# A minibinder on the helical face of an S9 peptidase domain

The surface this binder covers is mostly helical: a patch of tyrosines, leucines and prolines, bordered by arginines and a lysine. It belongs to a peptidase S9 prolyl oligopeptidase catalytic domain-containing protein from unclassified Candidatus Omnitrophota. Nothing here is measured, as all structures and effects on binding are a model's predictions.

Target sequence: MLVAVLNGCAFAPSRAPTVAPKPLPAEIAAYYSYSPRTATPTVQLVRERRAFREYLVQFPLSTSGFEPTEPVVEFEWMESKMPGRRPAILVNPILGGDYPLERGICRYFAARGFHVALIHRKTLKISPEHQVERIELLLRQGILRIRQIVDWMSEQERIDPQRLGSFGISMGGIAGVMSSAVEPRFRAHVVALAGGSIPDILMTSRDSLLTKPRKRYLERNGMDLATMDRLLREHIKTDPIALAPYADTRRMLMFVALADRTIGARNGLRLWRELGKPKTTFMFLGHYTAYFSLPYLKYESLRFFRRTL

Starting binder, 68 residues: MDRLFDLWYFLFNDTPDKDDPDYKKYRKVFDYLIKKYPDPGEGLKKFFDFTFYEFFFGVSFDEFLKNN

Predicted starting complex, target first:
Amino acid sequence: MLVAVLNGCAFAPSRAPTVAPKPLPAEIAAYYSYSPRTATPTVQLVRERRAFREYLVQFPLSTSGFEPTEPVVEFEWMESKMPGRRPAILVNPILGGDYPLERGICRYFAARGFHVALIHRKTLKISPEHQVERIELLLRQGILRIRQIVDWMSEQERIDPQRLGSFGISMGGIAGVMSSAVEPRFRAHVVALAGGSIPDILMTSRDSLLTKPRKRYLERNGMDLATMDRLLREHIKTDPIALAPYADTRRMLMFVALADRTIGARNGLRLWRELGKPKTTFMFLGHYTAYFSLPYLKYESLRFFRRTL
Amino acid sequence: MDRLFDLWYFLFNDTPDKDDPDYKKYRKVFDYLIKKYPDPGEGLKKFFDFTFYEFFFGVSFDEFLKNN
Repeated sequence: MLVAVLNGCAFAPSRAPTVAPKPLPAEIAAYYSYSPRTATPTVQLVRERRAFREYLVQFPLSTSGFEPTEPVVEFEWMESKMPGRRPAILVNPILGGDYPLERGICRYFAARGFHVALIHRKTLKISPEHQVERIELLLRQGILRIRQIVDWMSEQERIDPQRLGSFGISMGGIAGVMSSAVEPRFRAHVVALAGGSIPDILMTSRDSLLTKPRKRYLERNGMDLATMDRLLREHIKTDPIALAPYADTRRMLMFVALADRTIGARNGLRLWRELGKPKTTFMFLGHYTAYFSLPYLKYESLRFFRRTL
Repeated sequence: MDRLFDLWYFLFNDTPDKDDPDYKKYRKVFDYLIKKYPDPGEGLKKFFDFTFYEFFFGVSFDEFLKNN
């Protein structure tokens, strides 16, 4: 009741059939390819809980044709104690922080019969001292990280590799859209508070989380907005709008905030349209006021994964 | 206040677990803020303010307190 009141003005989701994704072009598939893993992953038990076990998993990131800046794949693995081969959910983190929001959501799912992976992003720093090309490198290797965690999950006896889902909020939602295009082993996706393109978000956001680093970047590099805009569009290939035609939206649940200042409602609606208008809950709350709708979003996502995985 | 904290923890995490380091962390923060202010409502507001900044900006409790 309180959660429903805080979500206030949510619309009924669209029921229009989603279109099958276009085949992924070989050039794009090659761009996100990687060499097979050669090292045995380390799996360290961190804690035993009543319904699941928590591990830290690490292995080298494998690449083909470039040097990664974050060479270790690391994620928290929450293994359900329920018997049999179980579905698994991969959770992409938001930008920044130490993942307390995502970890709470992961525990909620793991207590309810899902295996859960929470991806770590240890060294993602958007810094005014770095060139625009570094943003693309960080995005590209992030996709490779997701794909290699799926490799690891698919090897686990307790996981059903046909029932993998992805979940993400904000930057994690953007990553979820992109992985739905380039990682076909996912069956279902929850995408919350995402948008596109990444250059549009960076250039049009009204949130100090983005405007202050942008201002510092422009000042440090002696650059005007028009030049930054051109460079971003020239170098950023790993983008949810660019990949949207190939995204698998057949089992996708979106949440879009219509008063969002960080991503921007226009950018959120654009992504929704470019994905072919998948099933969506529209919320008349801003990006940060969505904080008080998190319990609702968590519950609806659980219901969705129970139906689709 | 104990019931309110456990409700918040359930909503934003899951079933309260007194042996969990995250539960202990948030419990300690909650109790500190409730006692710090004569009006318990102000302590509760500060708790929501802190968790908002932690969730979205990665601000530690020590950093949050510095700006009080």

Each step mutates the incumbent, the best design so far. Residues with spelled-out names are the binder's, while three-letter names denote the target's unless marked otherwise.

## The first helix and the loop beyond it

What follows from changing tyrosine 9 to aspartate, phenylalanine 10 to aspartate and aspartate 14 to tyrosine? Tyrosine 9 grazes Arg107, the backbone at 10 hydrogen-bonds to Lys298, and aspartate 14 lies against Tyr108 and pairs with Arg112. Predicted binding is greatly reduced, with no reliable placement of the binder. Losing two helix rings and a salt bridge together may be too much.

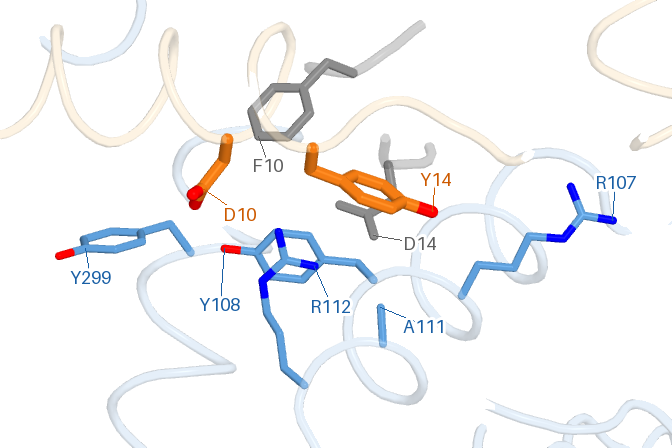
Aspartate 14 to tyrosine and phenylalanine 10 to aspartate near Tyr108 and Arg112, overlaid on the earlier design's pose, with old side chains gray, new ones orange and target residues blue. Only one of the repeated predictions is pictured each time, with dashes for its possible hydrogen bonds; a bond that most other predictions lack is treated as absent in the text.

What about phenylalanine 10 to tyrosine, aspartate 14 to threonine and threonine 15 to aspartate? Positions 10 and 14 start with those same contacts, and threonine 15 has no lasting partner. The variant comes out far ahead in the prediction and becomes the incumbent. Tyrosine 10 adds contact with Tyr108, threonine 14 nestles against Arg107 and Tyr108 and hydrogen-bonds to the latter's backbone, and aspartate 15 takes over Arg112. Shifting the charge along plausibly frees position 14 for a closer fit, though no mutation is tested alone.

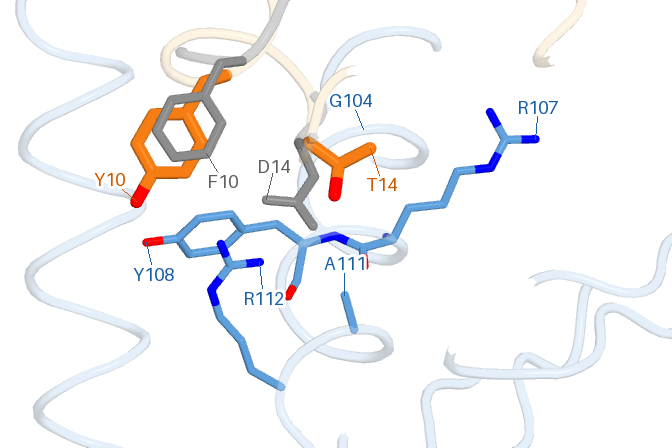
Aspartate 14 to threonine and phenylalanine 10 to tyrosine beside Arg107, Tyr108 and Arg112.

How does the design take tyrosine 10 to glutamate, aspartate 15 to glutamate and aspartate 20 to asparagine? The ring touches Tyr108, and the acids pair with Arg112 and Arg49, respectively. It falls far behind in the prediction, and its docking is uncertain. The lost ring, longer acid and neutralized charge could each contribute.

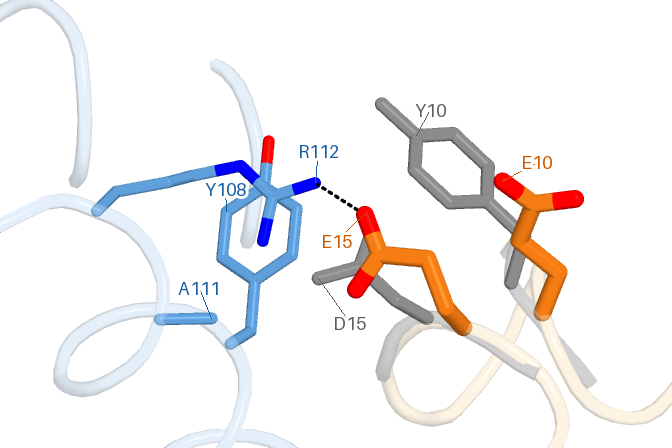
Tyrosine 10 to glutamate and aspartate 15 to glutamate near Tyr108 and Arg112.

Suppose we change tyrosine 10 to phenylalanine, threonine 14 to aspartate and tyrosine 26 to aspartate? The first two contact Tyr108, while tyrosine 26 only brushes Pro100. Predicted binding is sharply reduced, leaving no dependable complex. Restoring aspartate 14 may crowd negative charge beside aspartate 15, and removing ring 26 might loosen the binder's fold.

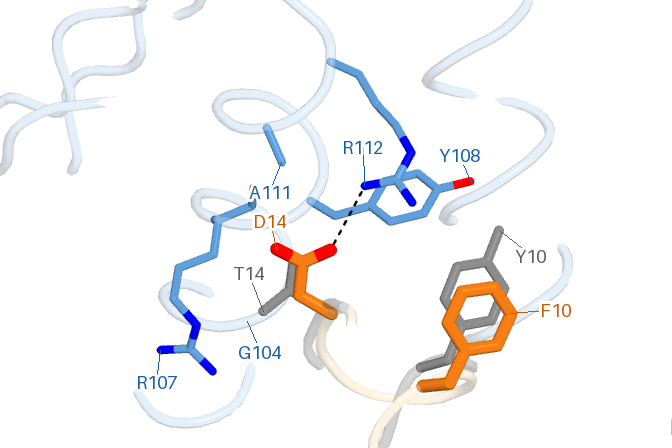
Threonine 14 to aspartate and tyrosine 10 to phenylalanine by Arg107 and Tyr108.

Where do threonine 14 to glycine, lysine 45 to leucine and threonine 51 to leucine lead? These residues hydrogen-bond to Tyr108, Tyr288 and Tyr291, respectively. The design lands far behind in the prediction, without a settled position. None of the replacements can hydrogen-bond through a side chain, which may explain it.

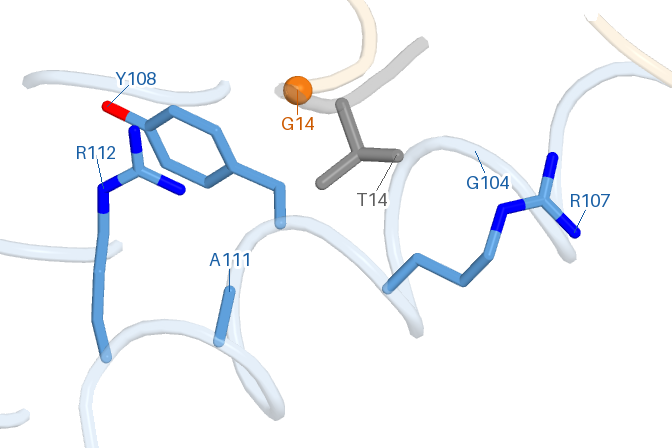
Threonine 14 to glycine next to Arg107 and Tyr108.

What is the effect of phenylalanine 12 to serine, threonine 14 to alanine and aspartate 20 to phenylalanine? The ring sits among Tyr291, Phe292, Leu294 and Pro295, the threonine holds Tyr108, and the acid pairs with Arg49. Predicted binding is heavily reduced, and no trustworthy arrangement emerges. Serine probably leaves a hydrophobic hollow unfilled, while two polar links also disappear.

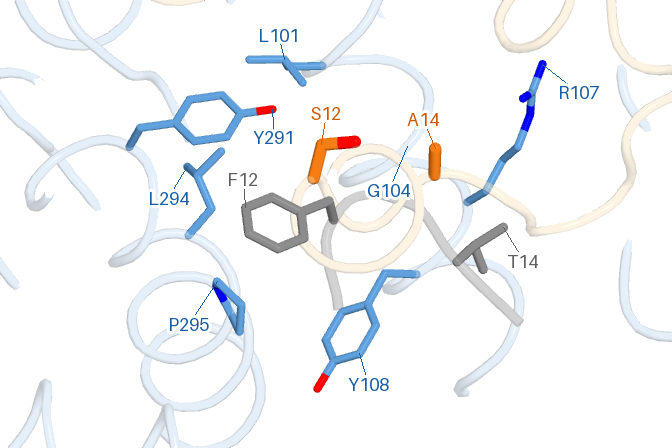
Phenylalanine 12 to serine and threonine 14 to alanine, with Tyr108, Tyr291, Leu294 and Pro295.

## The tyrosine patch and its borders

How do leucine 11 to glutamate, aspartate 22 to glycine and phenylalanine 56 to isoleucine fare? Leucine 11 rests on Pro295 with its backbone bonded to Lys298, aspartate 22 pairs with Arg107, and phenylalanine 56 meets Leu294. They come out far behind in the prediction, with the binder's placement unresolved. A charge likely suits Pro295 poorly, even with a lysine nearby, and glycine gives up a salt bridge.

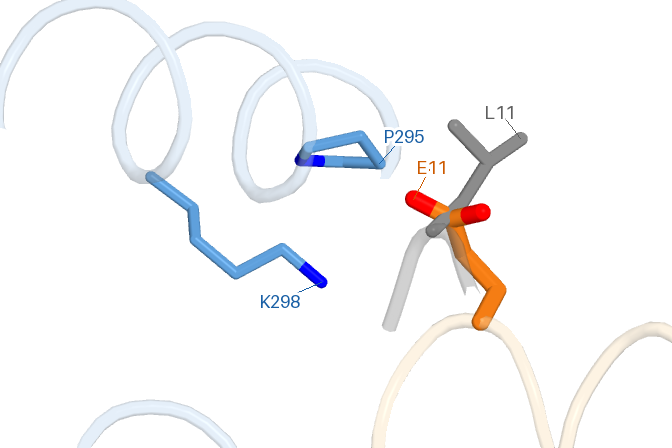
Leucine 11 to glutamate beside Pro295 and Lys298.

What happens with threonine 14 to glycine and phenylalanine 55 to methionine? The threonine contacts Arg107 and Tyr108, and the ring covers Pro100, Leu101 and Tyr291. Predicted binding is greatly reduced, and the model cannot dock the variant convincingly. Both replacements are more flexible, perhaps weakening two separate footholds.

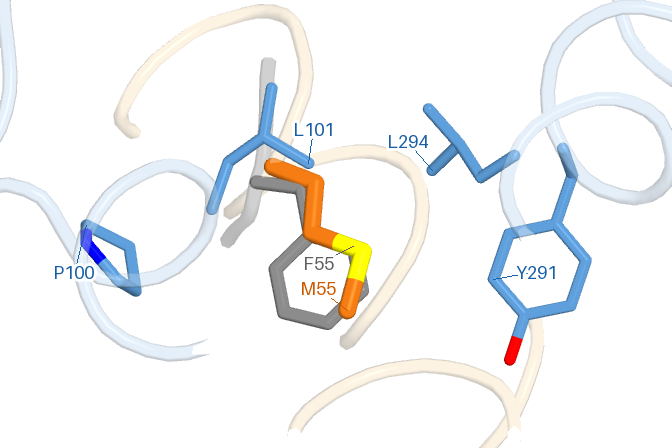
Phenylalanine 55 to methionine among Pro100, Leu101, Tyr291 and Leu294.

And phenylalanine 52 to arginine alone, where the ring leans on His287 and Tyr291? Predicted binding is improved, making this the incumbent. Arginine keeps only the Tyr291 contact, but phenylalanine 55 now reaches Leu294, and phenylalanine 56 reaches Leu101 and Tyr288. Its neighbours may settle better, although contacts are also lost elsewhere, including the bond from lysine 45 to Tyr288.

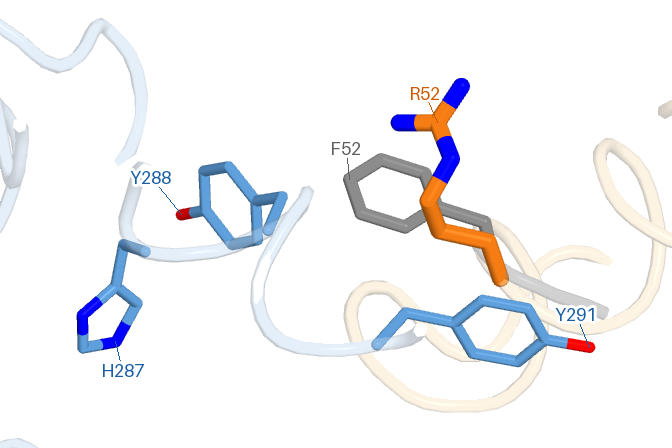
Phenylalanine 52 to arginine near His287, Tyr288 and Tyr291.

What comes of threonine 14 to aspartate, glutamate 54 to leucine and phenylalanine 57 to arginine? The threonine holds Arg107 and Tyr108, the glutamate touches Pro100, and the ring meets Tyr288. The variant is far behind in the prediction. Leucine keeps Pro100, and arginine keeps Tyr288 while adding a salt bridge to Asp207 and a hydrogen bond to Ser208. However, positions 10 and 14 both let go of Tyr108, which may outweigh those gains.

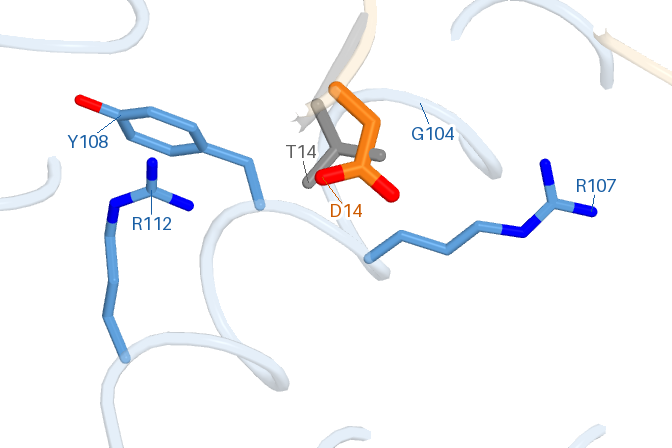
Threonine 14 to aspartate beside Arg107, Tyr108 and Arg112.

## The second and third helices

What if we change proline 21 to arginine and aspartate 22 to tyrosine? The proline lies against Arg47, and the aspartate pairs with Arg107. Predicted binding is reduced. Arginine 21 finds no stable partner, and tyrosine 22 rests against Arg103 and Arg107. This positive border probably prefers an acid to a ring or another positive charge.

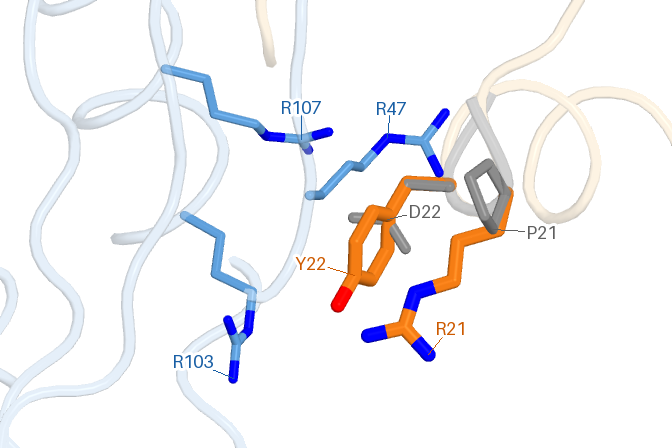
Aspartate 22 to tyrosine and proline 21 to arginine, with Arg47, Arg103 and Arg107.

How do phenylalanine 56 to alanine and phenylalanine 57 to histidine compare? Both rings touch Tyr288, and ring 56 also spans Leu101 and Tyr291. The pair comes out far behind in the prediction. Alanine retains only Tyr288, while histidine keeps it and adds Leu209. Phenylalanine 55 shifts from Pro100 toward Ile169, suggesting that lost bulk lets the helix slip.

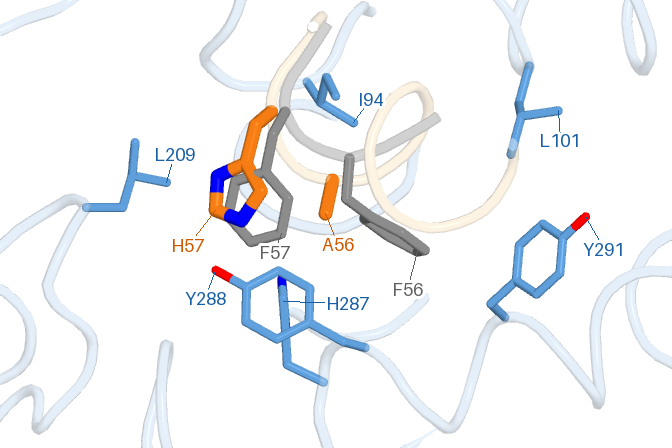
Phenylalanine 56 to alanine and phenylalanine 57 to histidine around Leu101, Leu209, Tyr288 and Tyr291.

What results from tyrosine 26 to arginine and phenylalanine 57 to glutamate? The former skims Pro100, and the latter sits on Tyr288. Predicted binding is strongly reduced, with no credible docking. Glutamate might be repelled by Asp207, while the sparse contacts of position 26 say little about its role.

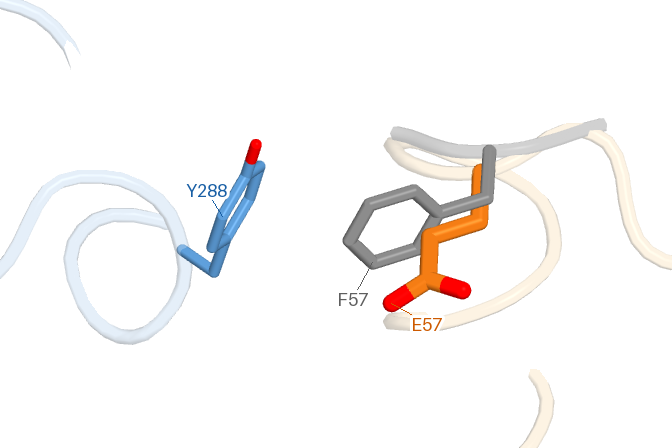
Phenylalanine 57 to glutamate near Tyr288, overlaid on the earlier design's pose.

Where do aspartate 22 to glutamate, phenylalanine 55 to leucine and phenylalanine 56 to isoleucine leave the design? The acid pairs with Arg107, and both rings contact Leu101 and Tyr291. It ends far behind in the prediction, its position in doubt. Charge and hydrophobicity are conserved, so size and shape seem to matter.

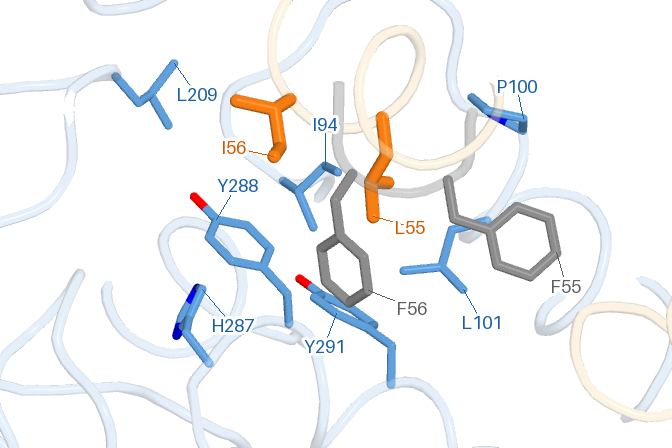
Phenylalanine 55 to leucine and phenylalanine 56 to isoleucine by Pro100, Leu101, Tyr288 and Tyr291.

## The surface around Leu101

What do asparagine 13 to leucine and phenylalanine 55 to tryptophan do? The asparagine bonds to Lys298 through its backbone, and the ring covers Pro100, Leu101, Tyr291 and Leu294. The variant comes out ahead in the prediction and takes over as incumbent. Leucine keeps the backbone bond and adds Leu101 and Gly104, while tryptophan meets the same partners with a broader ring. Fuller hydrophobic coverage is the likely reason, though the credit cannot be divided.

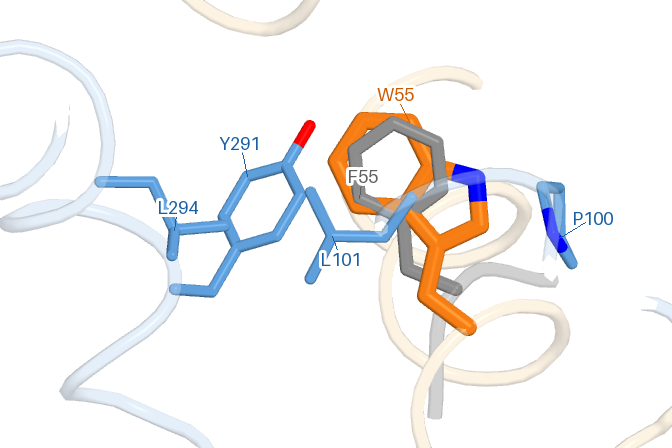
Phenylalanine 55 to tryptophan against Pro100, Leu101, Tyr291 and Leu294.

What about leucine 13 to proline and tyrosine 26 to isoleucine? The leucine contacts Leu101, Gly104 and Lys298, and the tyrosine lightly touches Pro100. Predicted binding is greatly reduced, and no reliable complex forms. Proline may distort the helix end whose backbone holds Lys298, although the mutation at 26 could contribute.

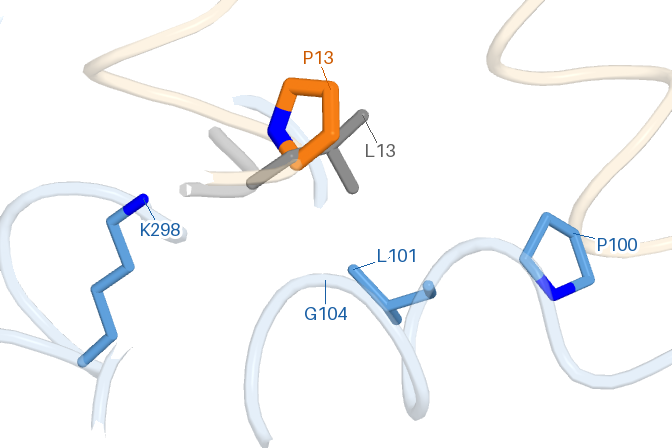
Leucine 13 to proline near Leu101, Gly104 and Lys298.

How does tryptophan 55 to valine fare alone, at the site spanning Pro100, Leu101, Tyr291 and Leu294? It comes out far behind in the prediction. Valine reaches only Leu101, and phenylalanine 48 loses Tyr291. A short, branched side chain apparently cannot bridge this patch.

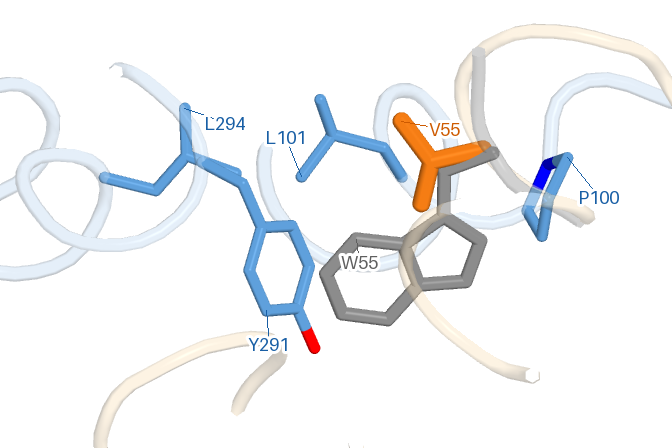
Tryptophan 55 to valine among Pro100, Leu101, Tyr291 and Leu294.

## What this target wants from a binder

The best design carries the binder's Tyr10, Leu13, Thr14, Asp15, Arg52 and Trp55. Its predicted binding is greatly improved over the start, and its interface is modelled with confidence.

Final sequence: MDRLFDLWYYLFLTDPDKDDPDYKKYRKVFDYLIKKYPDPGEGLKKFFDFTRYEWFFGVSFDEFLKNN

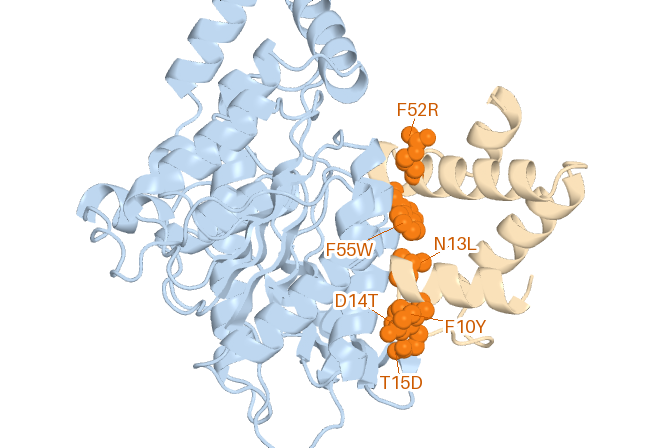
The whole final complex, with the target pale blue, the binder pale orange and side chains that differ from the start as orange spheres.

The predictions favor a large aromatic at binder position 55, bridging Pro100, Leu101, Tyr291 and Leu294, supported by phenylalanines 12, 56 and 57 around Tyr291 and Tyr288. Leucines 11 and 13 suit Pro295 and Leu101, while the backbone from 10 to 13 holds Lys298. Arginine is preferred to phenylalanine at 52.

At the border, they favor threonine 14 against Tyr108 and aspartates 15, 17, 20 and 22 facing Arg112, Arg49 and Arg107. They argue against shrinking the central rings, placing acids on hydrophobic contacts, putting proline at 13 or giving up threonine 14. Most of these warnings rest on combined mutations, with the need for bulk at 55 the most directly tested.